# Nanobody variants against an XRE family transcriptional regulator

The target was an XRE family transcriptional regulator from Lactobacillus delbrueckii.

Target sequence: MIRQNSDVRAAIKASGLKQYEVATLMNVSASYLSQLLLQPLSEGHKKRIMAAIKQGESLKGEQE

Starting nanobody, numbered sequentially and not by an antibody scheme: QLQLVESGGGLVQPGGSLRLSCEASGFSISGYGMGWYRQAPGKQRELVAFINTVGNSLYADSVKGRFTISRDNAKNTVYLQMNSLRPEDTAIYYCAALEGGPDGIELYWGKGTPVTVSS

The two are predicted to dock like this:
């Protein structure tokens, strides 16, 4: 099964952030972000998501 | 001119509490997500707590259950209540405003307020 936006989904997973945490940093609802991820992202939305990931990376401690 | 001014830092013993304040001027915080970051000597600045425009908050794992971020849009101020402080919480604490608009997130920084947790 192929999911939309696999690169962005992988980046979220690698950051250790949950989708709702990314949504919070983007100042949108969790359902809005989930809906965005079901369709090909615009360049602008992709930039916002990647920026939120960068801002939130330090929220997670080192994982073993 | 956008300005964030932190206050409330100081020297405190382990187990103690501090409440940091961050007052904004030149803009209304109501349109911004607000965060507290900290930077210890020789380390990178890290996000400690974040609160979005509707009041949903996030915390670094290292401070969950001990720190509470809040906002008072009427006073144009964001707070960080720090309880059960530990020596590893020693850092300069910075307030930041993050705009999550359609064109990305902009980050504005305060000057910082030092916190030292030591016996």
């Amino acid at each position: 099964m192929i999911r939309q936006n696999s690169d962005v989904r992988a980046a979220i997973k690698a950051s250790g952030l949950k989708q709702y945490e990314v949504a919070t940093l983007m100042n949108v609802s969790a359902s809005y972000l989930s809906q965005l991820l079901l369709q090909p992202l615009s360049e602008g939305h992709k930039k916002r998501i990647m920026a939120a990931i960068k801002q939130g990376e330090s929220l997670k401690g080192e994982q073993e | 001119q956008l300005q964030l001014v932190e206050s409330g830092g100081g020297l405190v013993q382990p187990g103690g509490s501090l409440r940091l304040s961050c007052e904004a001027s030149g803009f209304s915080i109501s349109g911004y997500g607000m965060g507290w970051y900290r930077q210890a000597p020789g380390k990178q600045r890290e996000l400690v707590a974040f609160i979005n425009t509707v009041g949903n908050s996030l915390y670094a794992d290292s401070v969950k259950g001990r720190f509470t971020i809040s906002r008072d849009n009427a006073k144009n101020t964001v707070y960080l209540q720090m309880n059960s402080l530990r020596p590893e919480d020693t850092a300069i604490y910075y307030c930041a405003a993050l705009e999550g608009g359609p064109d990305g997130i902009e980050l504005y920084w305060g000057k910082g307020t030092p916190v030292t947790v030591s016996s």

All structures and binding changes here were computed, and none was measured.

## Round 1: Tyr59 to Phe

Tyr59, in the binder's CDR2, only grazed target Leu59. With Phe in its place, the design ranked about level with the start, which remained the running best. The new ring made the same marginal contact, so the tyrosine hydroxyl probably contributed little.

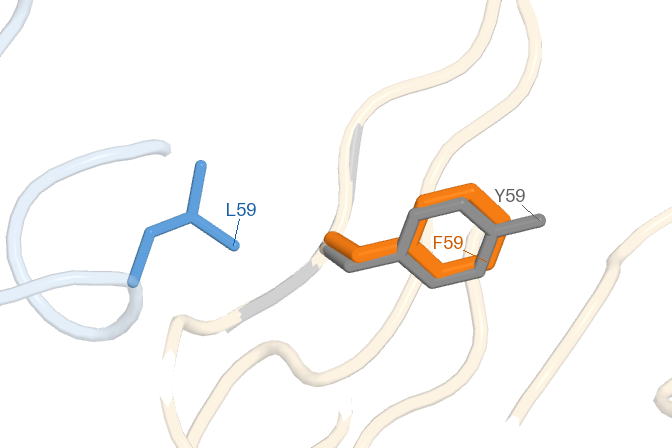
Tyr59 to Phe beside target Leu59, with the old side chain in gray, the new one in orange and the target residue in blue. Each close-up shows one of several predicted models, with close polar atoms joined by dashes; only those that persist from model to model count as bonds in the text.

## Round 2: Leu98 to Tyr

Leu98 in CDR3 rested against target Gln55. Computed binding was essentially unchanged with Tyr, and Leu stayed. The tyrosine also lay against Gln55, apparently trading one contact for another of similar value.

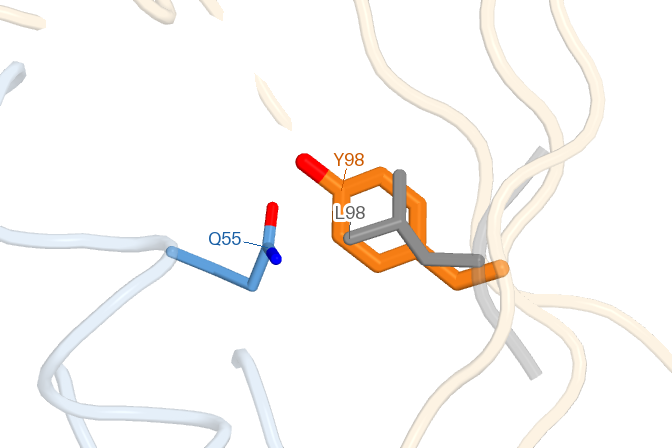
Leu98 to Tyr, shown with target Gln55.

## Round 3: Leu58 to Phe

Leu58 in CDR2 nestled among the target's helical residues Glu21, Thr24, Leu25 and Leu59. The Phe variant ranked worse and was dropped. It could not be placed reliably on the target, so its contacts were unknown. A rigid ring may have fitted poorly where the smaller, branched leucine sat.

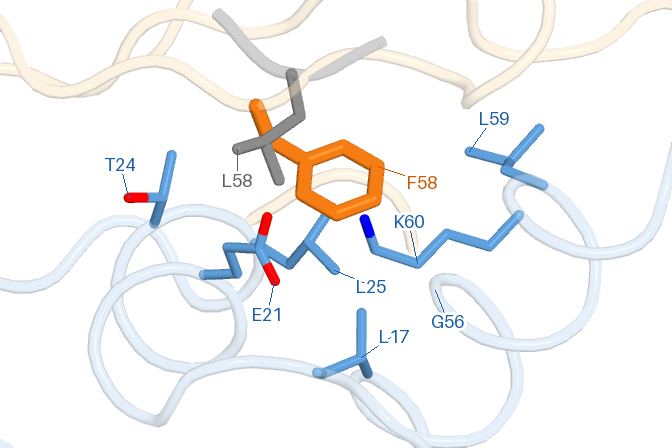
Leu58 to Phe among target residues including Glu21, Thr24, Leu25 and Leu59.

## Round 4: Gly101 to Thr

Gly101 in CDR3 made only a glancing contact with target Arg48. Computed binding went up with Thr, and this variant became the running best. Thr101 hardly touched Arg48 either, so the contacts did not explain the gain. One possibility is that a beta-branched residue restricted a flexible loop to more useful shapes.

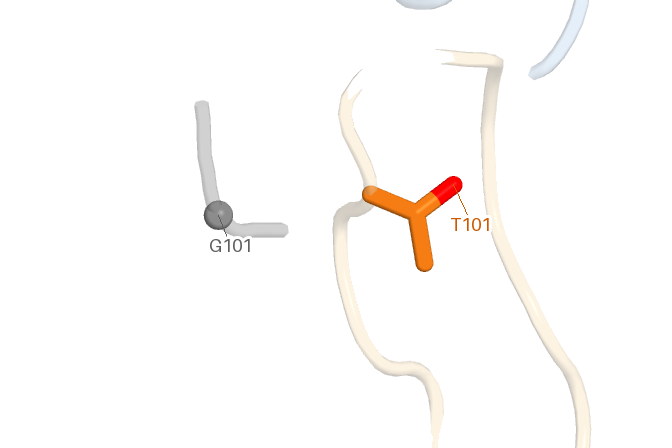
Gly101 to Thr, with the old binder laid onto the new pose and no target residue near enough to draw.

## Round 5: Thr101 to Gln

The newly installed Thr101, at the fringe of target Arg48, was exchanged for Gln. This design was expected to be a weaker binder, so Thr was kept. Gln made the same faint contact. The loss fitted the idea that branching near the backbone mattered, since Gln is also polar but lacks that branch.

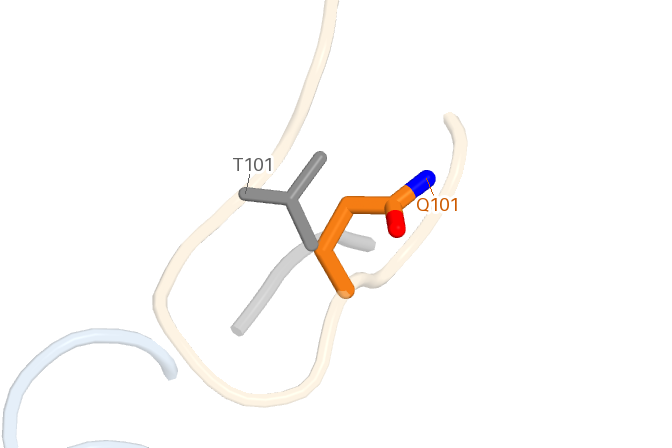
Thr101 to Gln, with no target residue close enough to be shown.

## Round 6: Leu58 to Trp

Trp replaced binder Leu58, which still sat against target Glu21, Thr24, Leu25 and Leu59. The variant ranked far worse than the running best. No trustworthy pose emerged, but the bulky indole was plausibly too large for a site bordered by helices, which have little freedom to move aside.

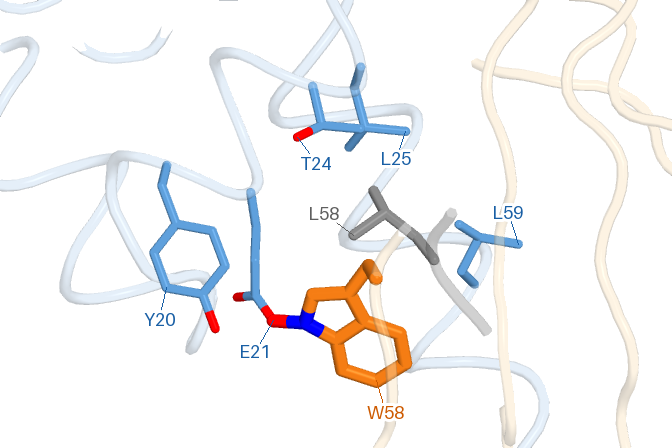
Leu58 to Trp, with target Tyr20, Glu21, Thr24, Leu25 and Leu59.

## Round 7: Leu58 to Phe

The replacement from round 3 was repeated, now with Thr101 present and with Leu58 touching the same target residues. Computed binding fell sharply, and Leu58 stayed. Once again the pose was uncertain. Taken together, the results at this position suggested that the site suited leucine better than an aromatic ring.

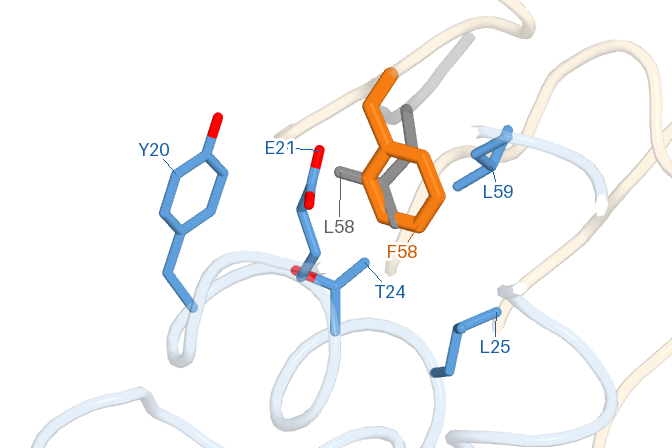
Leu58 to Phe, with target Tyr20, Glu21, Thr24, Leu25 and Leu59.

## Round 8: Gly104 to Ala

Gly104 in CDR3 lightly brushed target Lys47, Arg48 and Ala51. The Ala variant ranked worse and was not kept. Ala104 retained only a faint contact with Arg48, while neighbouring binder Ile105 lost its packing against target Ala52 and leaned on Arg48. Even a methyl group seemed enough to shift this part of the loop.

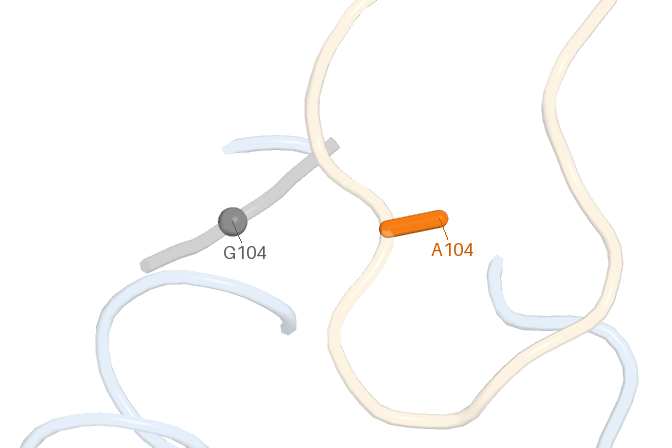
Gly104 to Ala, with the old binder superimposed on the new pose and no target residue within drawing distance.

## Round 9: Gly100 to Leu

In the running best, Gly100 of CDR3 scarcely reached target Arg48. With Leu there, the design was expected to be a stronger binder, and it became the running best, carrying both Leu100 and Thr101.

Leu100 packed against target Met26, and framework Asp61 gained a contact with target Lys60. Leucine and methionine pair well as nonpolar side chains, so burying surface that glycine could not cover was the likeliest reason, although the distant contact may have helped.

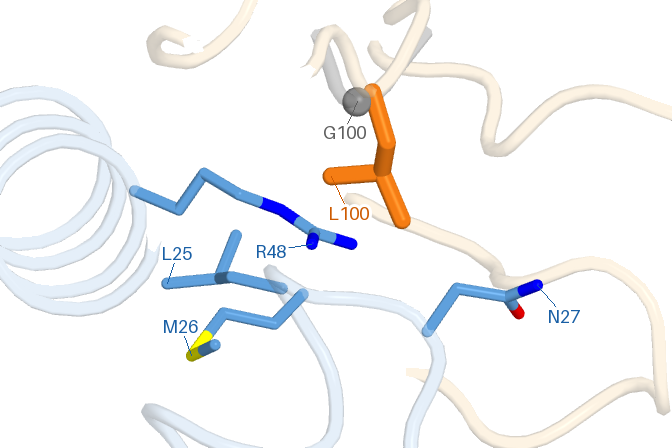
Gly100 to Leu, with target Leu25, Met26, Asn27 and Arg48.

## Round 10: Asn52 to Gln

Asn52 in CDR2 lay against target Thr24, and Gln lengthened it by a methylene group. Computed binding dropped steeply, so Asn was retained.

Gln52 kept the Thr24 contact, reached target Asn27 and hydrogen bonded to the backbone of target Val28. Meanwhile, binder Thr53 lost its packing against Asn27. The longer side chain may have gained its contacts by disturbing a better arrangement next door.

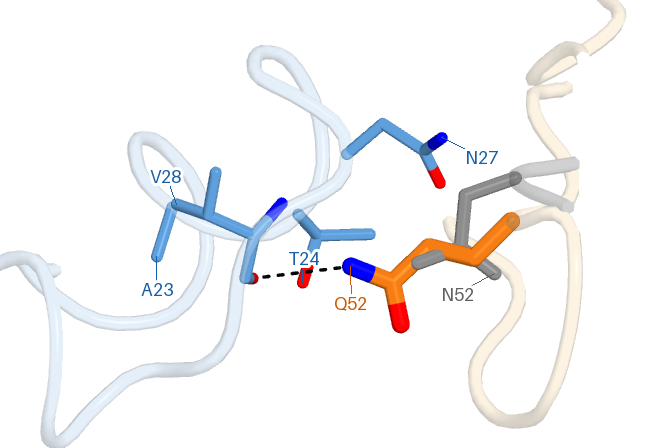
Asn52 to Gln, with target Ala23, Thr24, Asn27 and Val28.

## Round 11: Gly104 to Tyr

Binder Gly104, now just skimming target Lys47 and Arg48, was changed to Tyr. The design ranked far below the running best and was set aside. Despite its size, Tyr104 found no lasting contact with the target. It probably cost the loop a shape available to glycine and offered nothing in return.

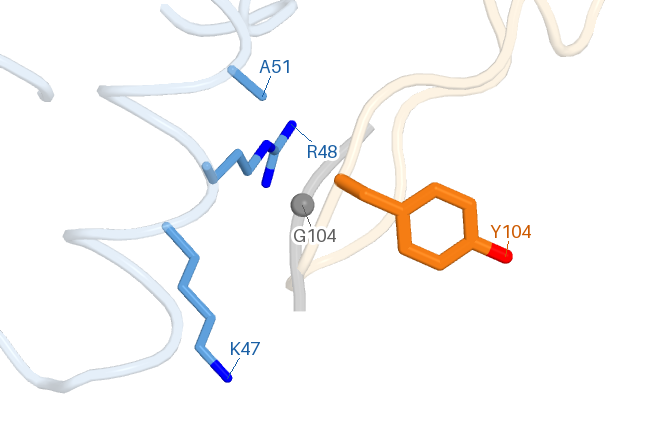
Gly104 to Tyr, with target Lys47, Arg48 and Ala51.

## Round 12: Gly104 to Thr

Thr was tried at the same glycine, on the edge of target Lys47 and Arg48. Computed binding went down, and Gly104 remained. Thr104 only grazed target Arg48 and Ala51. The replacement that had helped at binder position 101 did not transfer, perhaps because this part of the loop needed backbone angles that glycine adopts most easily.

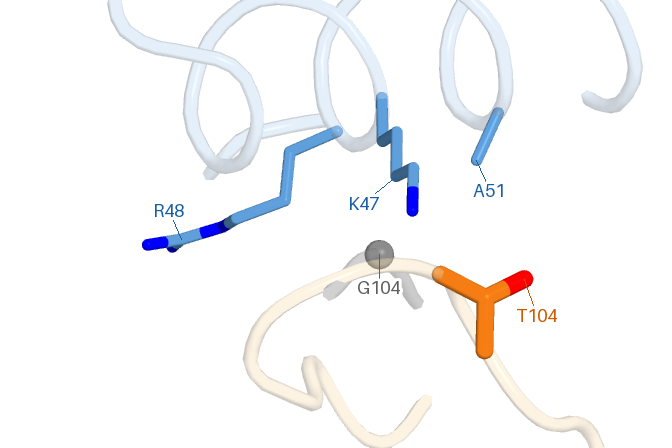
Gly104 to Thr, with target Lys47, Arg48 and Ala51.

## Round 13: Gly104 to Gln

Gln put a long, flexible polar side chain where Gly104 had lightly touched target Lys47 and Arg48. The variant was expected to be a much weaker binder and was discarded. Gln104 held no consistent target contact. Small, branched, aromatic and flexible replacements had all lost ground, which pointed to a preference for glycine itself.

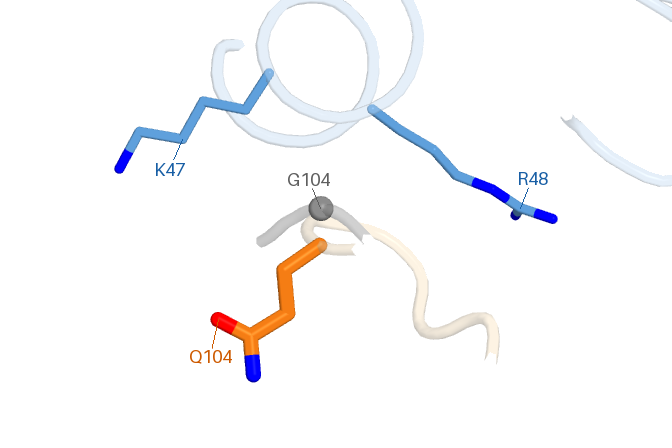
Gly104 to Gln, with target Lys47 and Arg48.

## Round 14: Leu98 to Phe

By this stage, Leu98 in CDR3 no longer packed against target Gln55 and only brushed target Leu25. The Phe variant ranked better and became the running best, adding Phe98 to Leu100 and Thr101.

Phe98 lay against Gln55, and a flat ring can offer a good surface to a glutamine side chain. Yet Tyr had made that contact in round 2 without a gain. The difference may have been that Leu98 still reached Gln55 then, or that the hydroxyl carried a cost. The two rings were never compared in the same background.

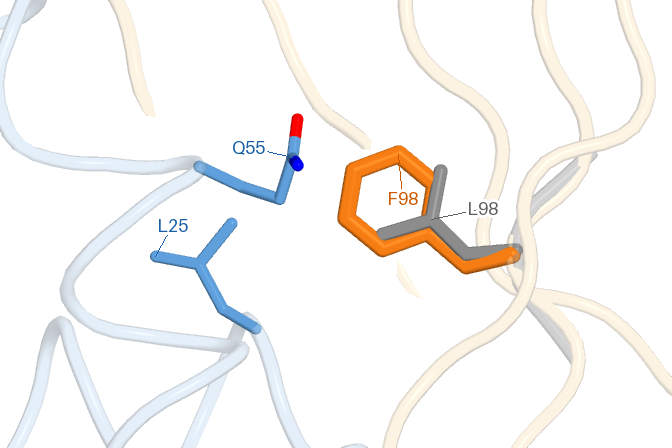
Leu98 to Phe, with target Leu25 and Gln55.

## Round 15: Asn52 to His

His replaced binder Asn52, which still rested on target Thr24. Computed binding decreased, and the running best was unchanged. His52 touched target Thr24 and Asn27 and formed hydrogen bonds to Asn27 and the Val28 backbone. As with Gln, extra contacts came with a poorer rank, suggesting that crowding or the cost of burying polar groups outweighed them.

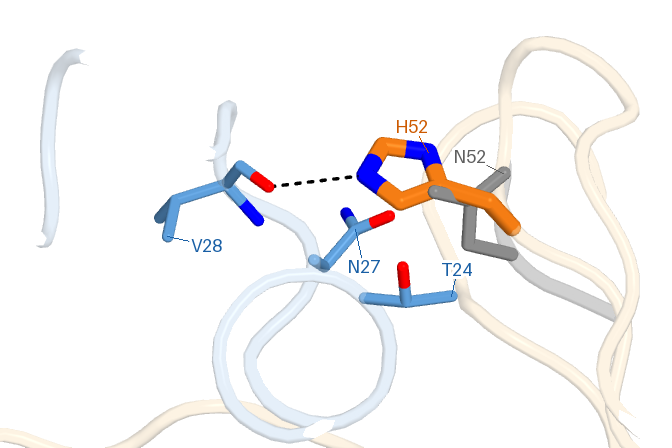
Asn52 to His, with target Thr24, Asn27 and Val28.

## Round 16: Ile105 to Phe

Ile105 in CDR3 covered target Ala51 and Ala52, a small nonpolar patch on a helix. With Phe the design ranked far worse, so Ile stayed. The ring kept both alanine contacts and reached target Gln55, but binder Leu100 lost its packing against target Met26. The larger residue probably displaced the loop enough to undo the contact gained in round 9.

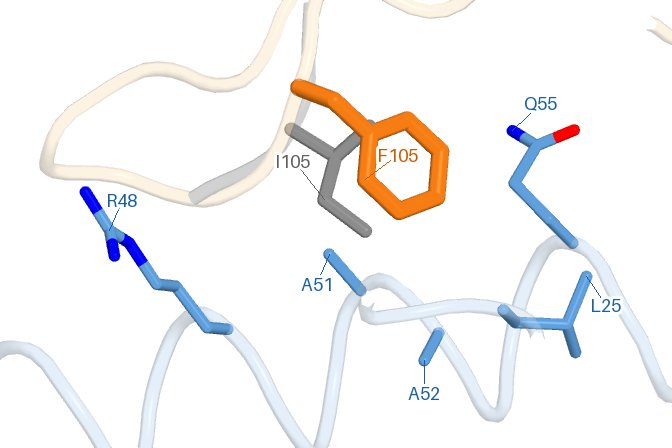
Ile105 to Phe, with target Leu25, Arg48, Ala51, Ala52 and Gln55.

## Round 17: Pro102 to Gly

Pro102 in CDR3 had only slight contact with target Gly44 and Arg48. Computed binding held about steady with Gly, and the replacement was not carried forward. Gly102 brushed the same residues as well as target Lys47. Proline's rigidity did not appear to be important here.

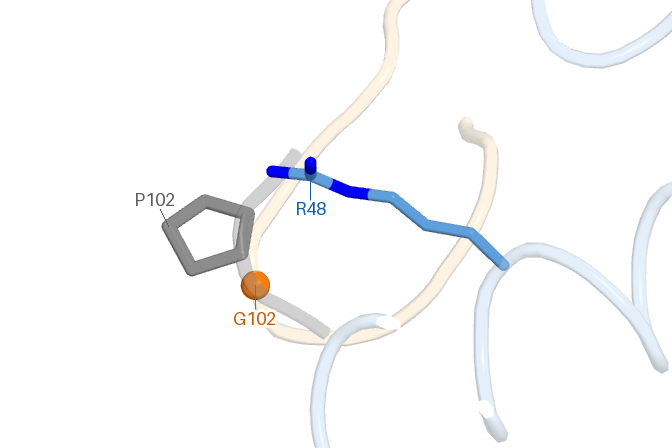
Pro102 to Gly, shown with target Arg48.

## Round 18: Tyr59 to Ala

Ala removed the whole ring of binder Tyr59, which still made little contact with target Leu59. The variant ranked about the same as the running best, and Tyr was kept. Ala59 grazed Leu59 too. Together with round 1, this suggested that the side chain did little at the interface.

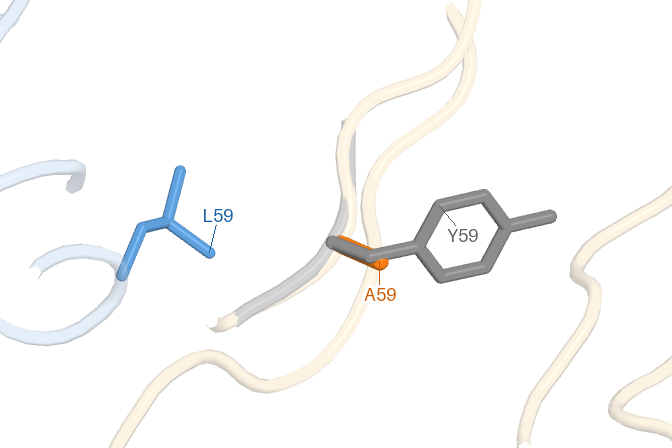
Tyr59 to Ala, shown with target Leu59.

## Round 19: Pro102 to Thr

Binder Pro102, at the margin of target Gly44 and Arg48, was changed to Thr. The design was expected to bind about as well as the running best, which kept its proline. Thr102 made faint contacts with target Gly44, Lys47 and Arg48. The position seemed tolerant, probably because none of the residues tried there engaged the target closely.

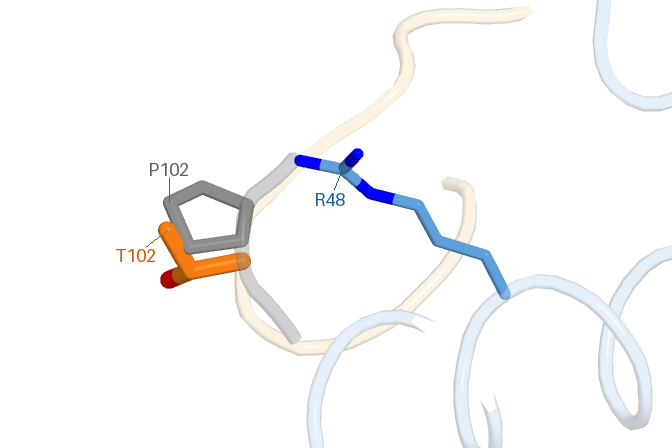
Pro102 to Thr, shown with target Arg48.

## The best design

The best design overall came from round 14: QLQLVESGGGLVQPGGSLRLSCEASGFSISGYGMGWYRQAPGKQRELVAFINTVGNSLYADSVKGRFTISRDNAKNTVYLQMNSLRPEDTAIYYCAAFELTPDGIELYWGKGTPVTVSS

It carried Leu98 to Phe, Gly100 to Leu and Gly101 to Thr, all in CDR3. It ranked far better than the start, and its interface was predicted with confidence.

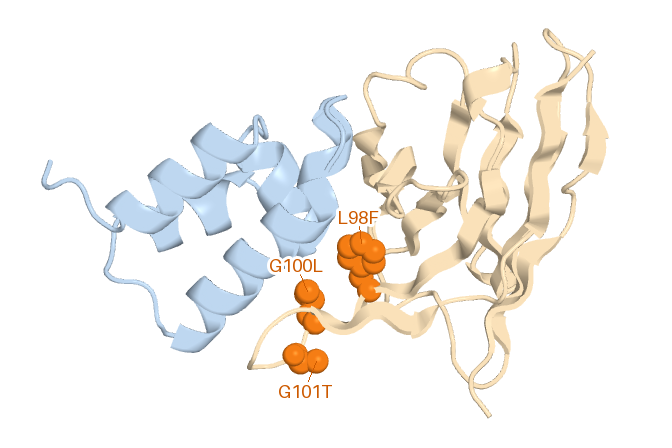
The whole final complex, with the target in pale blue, the binder in pale orange and the side chains that differ from the start as orange spheres.

## What this target wants from a binder

In CDR3, the predictions favored nonpolar side chains sized to the target's helical surface: Phe98 against target Gln55, Leu100 against target Met26, and Ile105 over target Ala51 and Ala52. They also favored Thr101 and Gly104, probably for loop shape. In the final model, the Thr101 backbone hydrogen bonded to target Arg48.

In CDR2, they favored the branched, aliphatic Leu58 among target Glu21, Thr24, Leu25 and Leu59, and the short, polar Asn52 beside target Thr24.

Other modelled contacts were never tested by replacement. Binder Phe50 lay on target Thr24 and Leu25, Thr53 hydrogen bonded to target Asn27, Asp103 formed a salt bridge with target Lys47, and Leu107 rested on target Gln55. From the framework, Tyr37 hydrogen bonded to target Gln55, while Leu47, Ala60 and Asp61 gathered around target Leu59.

The predictions disfavored aromatic rings at binder positions 58 and 105, the larger Gln or His at 52, Gln at 101, and every side chain tried at 104. Positions 59 and 102 were indifferent to the replacements tested. Added contacts were a poor guide on their own: bulk was favored at 98 and 100 when the old residue scarcely reached the target, and disfavored at 52, 58 and 105, where it already packed against it.